The target is an ABM domain-containing protein from Pseudomonadota.

Target sequence: MITVIAEIKVKPGHRETVLKAIEKLIPSVLAEEGCGGYQPLVDIKAQVPWKQSLPDSVFMLEKWESIAHLEKHLEMEHMHRHRATIKDSVLDVNIQVLEEAL

Starting minibinder: SAKLRQLRRMAKEAEAATKSRKAKREARQLMRDIDDLLRAMAQSPGENYALDVSYLTFKVFKLVRDVAEAIASGKDNPNDDDQ

In silico complex, binder last:
């Protein structure tokens, strides 16, 4: 089982548009072989003064059984359509592919 | 744009290293896709290309890995082109 943490940086004012697109995408991704989780997260609404505020980011927390499952996911037709849908809203993507250390 | 040029060099090196006609065709297609994206970025610099760059990064790195694995396992052959 591997964990993916993806930060999607969006244009100011576009976060809800991207979240709505992700909401429509989730059932298709959860139905993929090897998907153990696919959850969008946003910066906490409460003020947390010791951290950087990230009001224009959506984080994906994903679980995949293997790197091969993740790679197949990235080529799924619904992922091609999803990327096309949000293209004009997204400024940057930072992806971490992680495994349990302990 | 520097990242796309790096990806293009990686695809060209994979094309040169592989004996597989299929892998060579894929490498050339990725180089064309990178060139198309570079052209689009030059013509419309205010548009967002982050997702396109992310996807091409994945495709090029996967190609490079698949070629390296085929060579290491002795499976890199000119006639691995399936129909």

Every structure and every effect on binding described here comes from computation, not experiment.

The first mutant, binder Leu51 to Tyr with Lys62 to His, shows far poorer predicted binding than the starting design, its parent. Both positions lie on the binder's third helix, where Leu51 rests against target Arg83, Ile86 and Val90, while Lys62 only grazes target Glu71 and Glu75. The mutant cannot be placed reliably on the target, so its contacts are unknown. Tyrosine may suit leucine's largely nonpolar site poorly, but the histidine could also contribute.

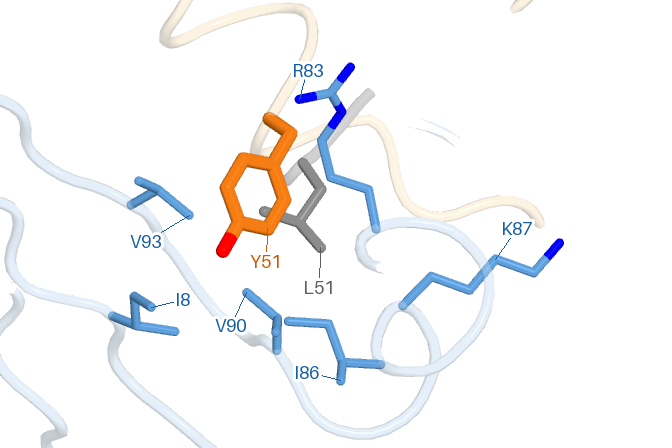
Binder Leu51 to Tyr is shown near target Arg83, Ile86 and Val90, with the old side chain in gray, the new one in orange and target residues in blue. The close-ups each come from a single predicted structure, whose polar contacts are dashed; only those that persist from model to model count as bonds in the text.

With binder Arg65 to His, predicted affinity is lower than the parent's. Arg65, also on helix 3, forms a salt bridge with target Glu71, and the mutant has no dependable bound arrangement. Histidine is shorter and mostly uncharged at neutral pH, so it probably cannot maintain that pairing.

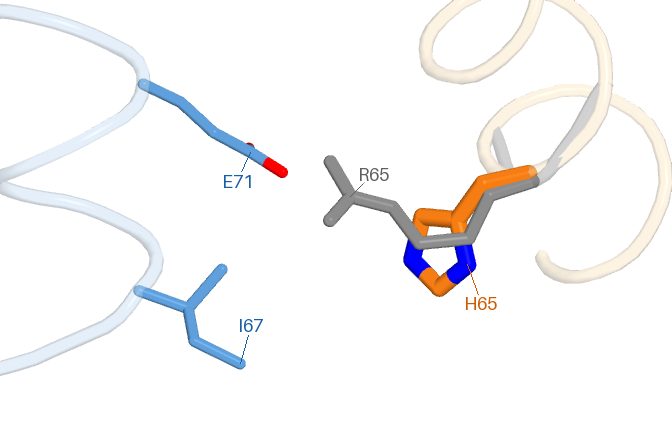
Binder Arg65 to His is overlaid on the parent's pose beside target Ile67 and Glu71.

Binder Tyr55 to Leu is predicted to strongly disfavor complex formation. The tyrosine projects from helix 3 against target His80 and Arg83, both of which have flat groups that can pair well with an aromatic ring. The leucine mutant's position is uncertain, but the result suggests that being hydrophobic is not enough here.

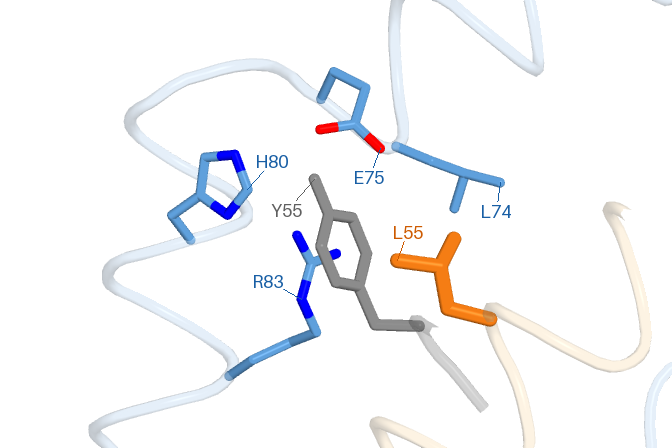
Binder Tyr55 to Leu is shown with target Leu74, Glu75, His80 and Arg83.

Against the target, Tyr55 to Asn with Lys59 to Arg is expected to make a much worse binder. The ring against target His80 and Arg83 is gone again, and no trustworthy complex shows whether arginine keeps the salt bridge from binder Lys59 to target Glu75. Losing the ring is the likelier cause, given the previous mutant, though this pair cannot establish it.

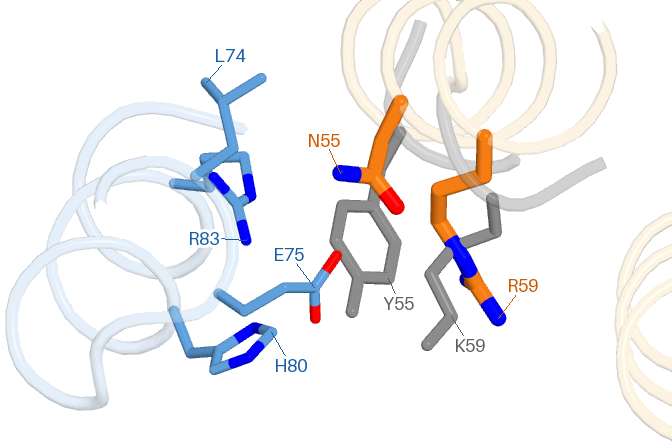
Binder Tyr55 to Asn and Lys59 to Arg appear with target Glu75, His80 and Arg83.

Modelling binder Leu51 to Met with Phe58 to Arg suggests far poorer binding. In the parent, Phe58 on helix 3 lies against target Glu71, Leu74 and Glu75. Arginine might look attractive between two glutamates, but it gives up a broad nonpolar face, while methionine puts a more flexible chain against target Ile86 and Val90. Either could hurt, and the mutant's contacts are unresolved.

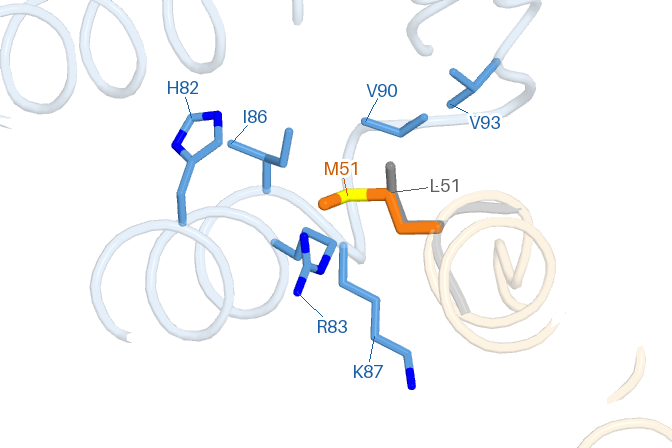
Binder Leu51 to Met is overlaid on the parent's pose near target Arg83, Ile86 and Val90.

Put simply, Phe58 to Leu with Lys59 to Arg is predicted to make this binder stick much less tightly. Both mutations look conservative, yet no convincing complex emerges. Leucine may cover target Leu74 less fully than the ring does, or arginine may meet target Glu75 at a less useful angle than lysine. The starting design remains the parent.

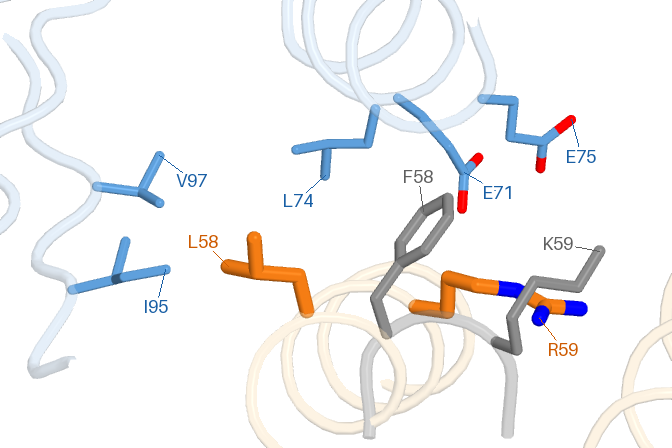
Binder Phe58 to Leu and Lys59 to Arg are drawn with target Glu71, Leu74 and Glu75.

The mutant carrying binder Ser54 to Asn and Tyr55 to Phe shows better predicted binding and becomes the parent. Phe55 keeps the contacts with target His80 and Arg83, so the tyrosine hydroxyl appears dispensable. Its helix neighbor Asn54 only brushes target Ile95, as serine does. These similar contacts do not explain the gain, and neither mutation can be credited alone.

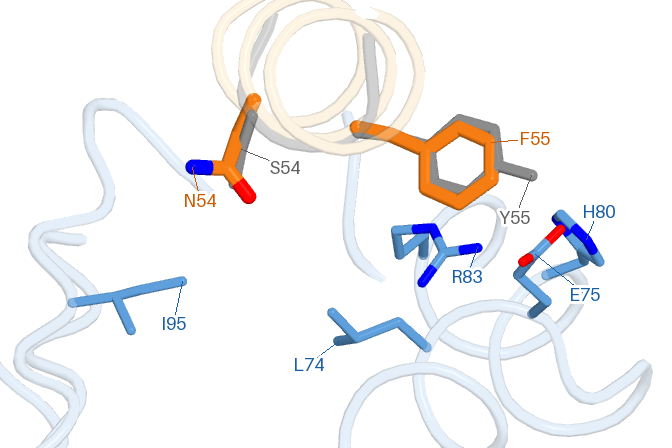
Binder Tyr55 to Phe and Ser54 to Asn are shown with target His80, Arg83 and Ile95.

For binder Asn48 to Leu, computed affinity is higher than the parent's. In the loop before helix 3, asparagine makes only glancing contact with target Lys87, Val90 and Leu91. Leucine settles against target Lys11, Asp88 and Leu91, and its backbone hydrogen-bonds to target Lys87. The nonpolar side chain plausibly anchors the loop where that bond can form. Leu48 is carried forward.

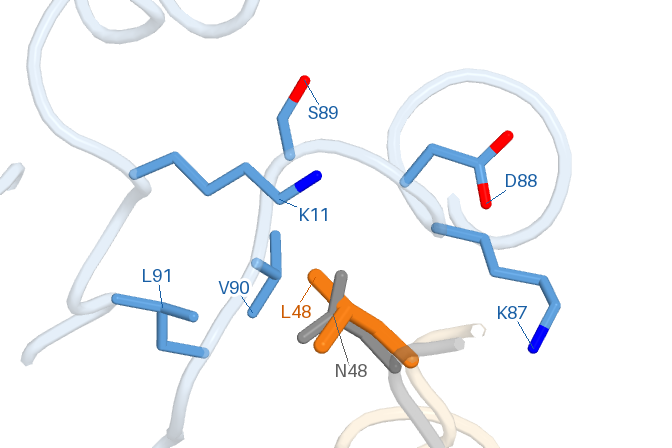
Binder Asn48 to Leu appears among target Lys11, Lys87, Asp88 and Leu91.

Binder Lys62 to Tyr is expected to disfavor complex formation by a wide margin. In the current parent, Lys62 leans on target Glu71. Tyrosine keeps that contact and adds target Ile67, while binder Asn54 gains target Val93 and binder Phe55 gains target Leu74. However, binder Phe58 loses its contact with target Glu75. That shift, or the removal of a positive charge beside two glutamates, may outweigh the extra packing.

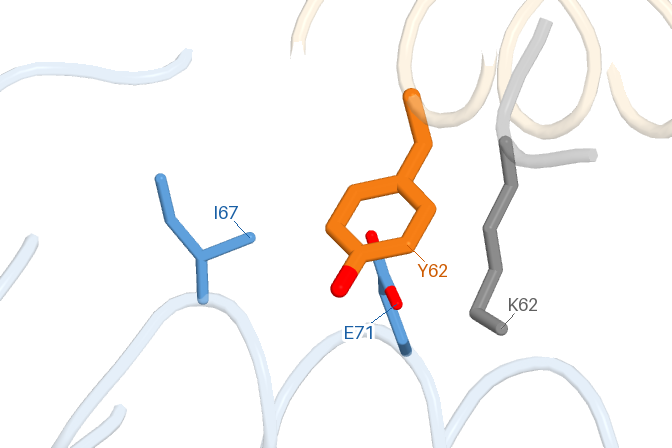
Binder Lys62 to Tyr is shown beside target Ile67 and Glu71.

Against this target, Ala50 to Ile with Arg65 to Leu makes for a far worse predicted binder. On helix 3, Ile50 turns alanine's marginal contacts into packing against target Val90. Leu65, though, has no lasting contact in place of the salt bridge to target Glu71, and binder Leu48 loses its backbone bond to target Lys87. Binder Lys62 takes over the bridge to Glu71, apparently without making up for those losses.

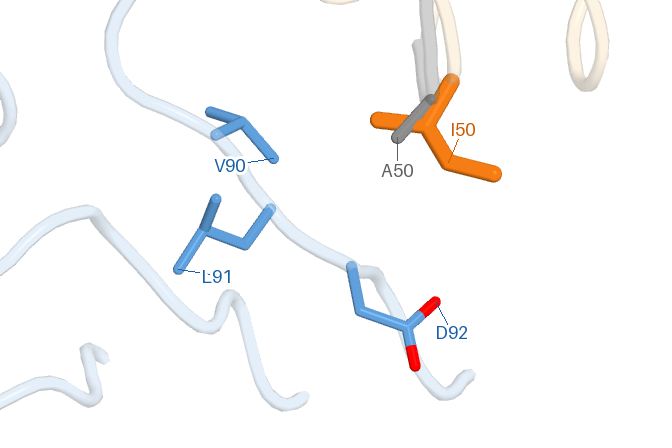
Binder Ala50 to Ile is drawn with target Val90, Leu91 and Asp92.

Calculations on binder Lys59 to Asn with Arg65 to Tyr suggest much poorer binding. Together these mutations remove the charges that pair helix 3 with target Glu75 and Glu71. The bound geometry is too uncertain to read, but the result fits an acidic patch that favors positive partners.

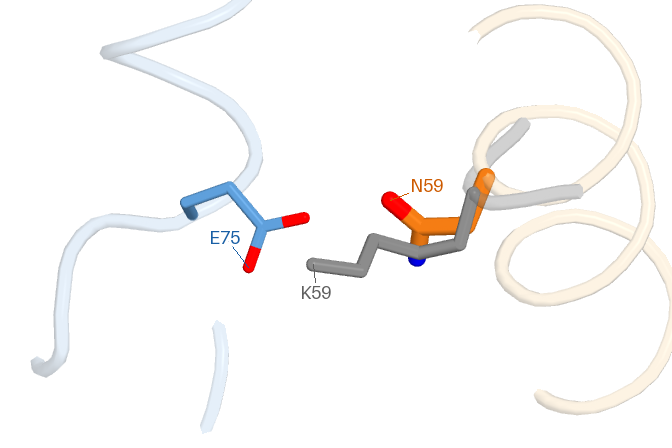
Binder Lys59 to Asn is shown next to target Glu75.

In short, Met10 to Leu with Glu47 to Gly makes the binder stick more tightly in the prediction, and both mutations join the parent. Neither position, on helix 1 and in the loop respectively, holds a steady target contact before or after, but binder Leu51 gains packing against target Lys87. Glycine may let the loop adjust, and it removes a negative charge that sits near target Asp88 in the starting design. Both explanations are tentative, since Leu10 could also act indirectly.

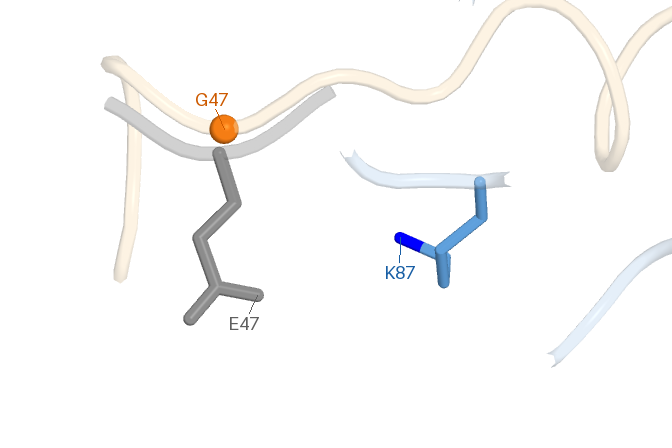
Binder Glu47 to Gly appears with target Lys87.

The mutant with binder Leu48 to Gly and Lys59 to Asn shows far poorer modelled binding. Gly48 merely skims the target, without leucine's packing or the backbone bond to target Lys87, and Asn59 no longer holds target Glu75. Binder Lys62 swings from target Glu71 to bridge with Glu75, and binder Leu51 picks up target Val93, but these adjustments seem too little to replace two anchors.

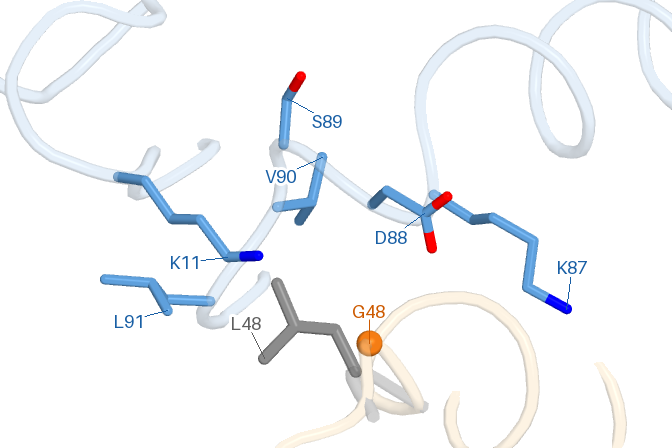
Binder Leu48 to Gly is shown among target Lys11, Lys87, Asp88 and Leu91.

With binder Phe55 to Trp and Phe58 to Glu, predicted affinity falls far below the parent's. No reliable complex is available to inspect. Glutamate replaces a ring with a negative charge beside target Glu71 and Glu75, which probably causes repulsion. Tryptophan may also be too bulky against target His80 and Arg83, though its effect is not isolated.

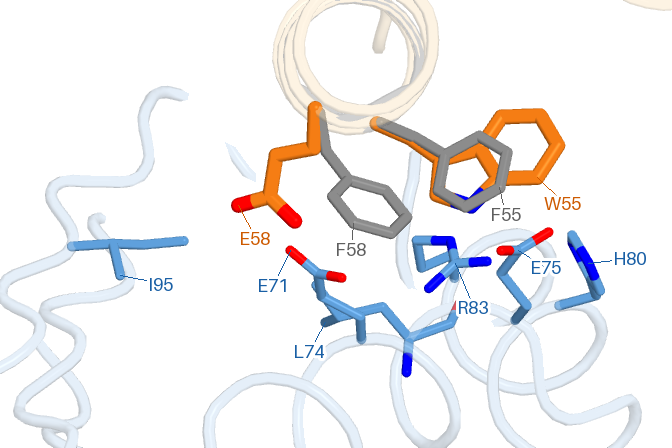
Binder Phe55 to Trp and Phe58 to Glu are overlaid on the parent's pose with target Glu71, Glu75, His80 and Arg83.

Binder Asn79 to Asp is predicted to leave complex formation essentially unaffected. This loop position near the C terminus has no persistent target contact with either side chain, so the added charge probably goes unfelt at the interface. The parent keeps Asn79.

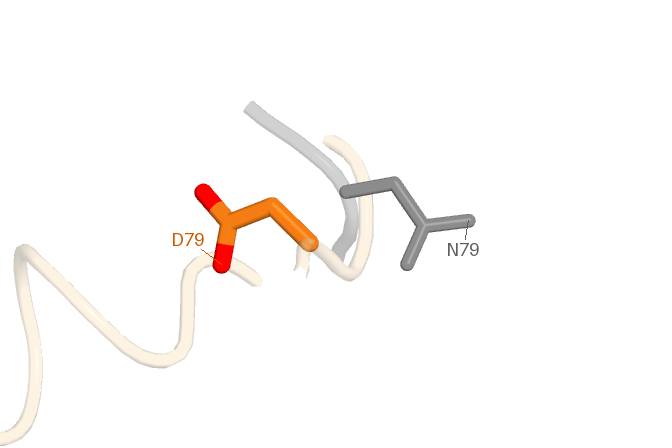
Binder Asn79 to Asp is shown with no target residue near enough to draw.

Against the target, Asp33 to Glu with Leu51 to Tyr is computed to make a much worse binder. Position 33, on helix 2, has no steady target contact either way. Tyr51 retains target Arg83, Ile86 and Val90 but trades Lys87 for Val93, which binder Asn54 now also contacts. Meanwhile, binder Leu48 loses its backbone bond to target Lys87. The larger ring may displace the loop, consistent with the earlier Tyr51 mutant, although neither tests tyrosine alone.

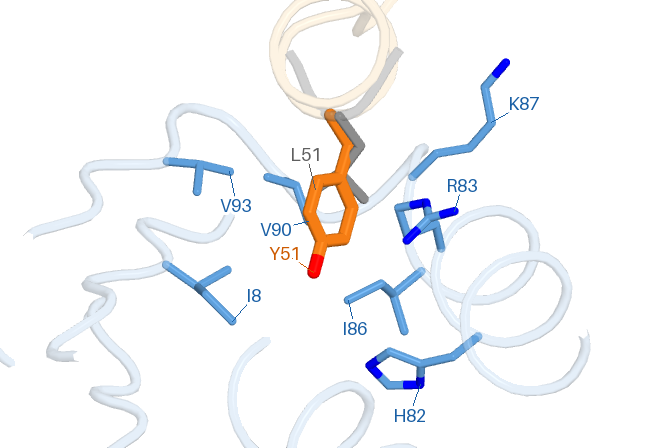
Binder Leu51 to Tyr is drawn with target Arg83, Ile86, Lys87, Val90 and Val93.

The best design carries Met10 to Leu, Glu47 to Gly, Asn48 to Leu, Ser54 to Asn and Tyr55 to Phe. Its interface is modelled with confidence, and its predicted binding is far better than the starting design's.

Final sequence: SAKLRQLRRLAKEAEAATKSRKAKREARQLMRDIDDLLRAMAQSPGGLYALDVNFLTFKVFKLVRDVAEAIASGKDNPNDDDQ

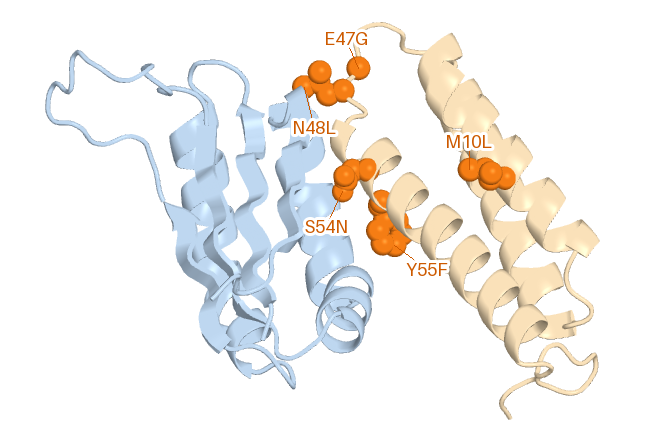
The final complex is shown with the target in pale blue, the binder in pale orange and the side chains that differ from the start as orange spheres.

For this target, the predictions favor an interface carried by binder helix 3 and the loop before it. At one end, they favor leucine at binder position 48, against target Lys11, Asp88 and Leu91, and at position 51, against target Arg83, Ile86, Lys87 and Val90. Binder Asp52 also bridges to target Lys87, though no mutant tests it. In the middle, they favor phenylalanine at binder position 55, against target His80 and Arg83, and at 58, against target Leu74 and the flanking glutamates. Those glutamates appear to want long, positive side chains, with binder Lys59 at target Glu75 and binder Lys62 and Arg65 at target Glu71.

The predictions argue against removing either ring, neutralizing those charges, putting tyrosine at binder position 51 or 62, or disturbing the loop's backbone hydrogen bond, although much of that evidence comes from paired mutations. Extra packing is not predicted to pay when it costs one of these interactions.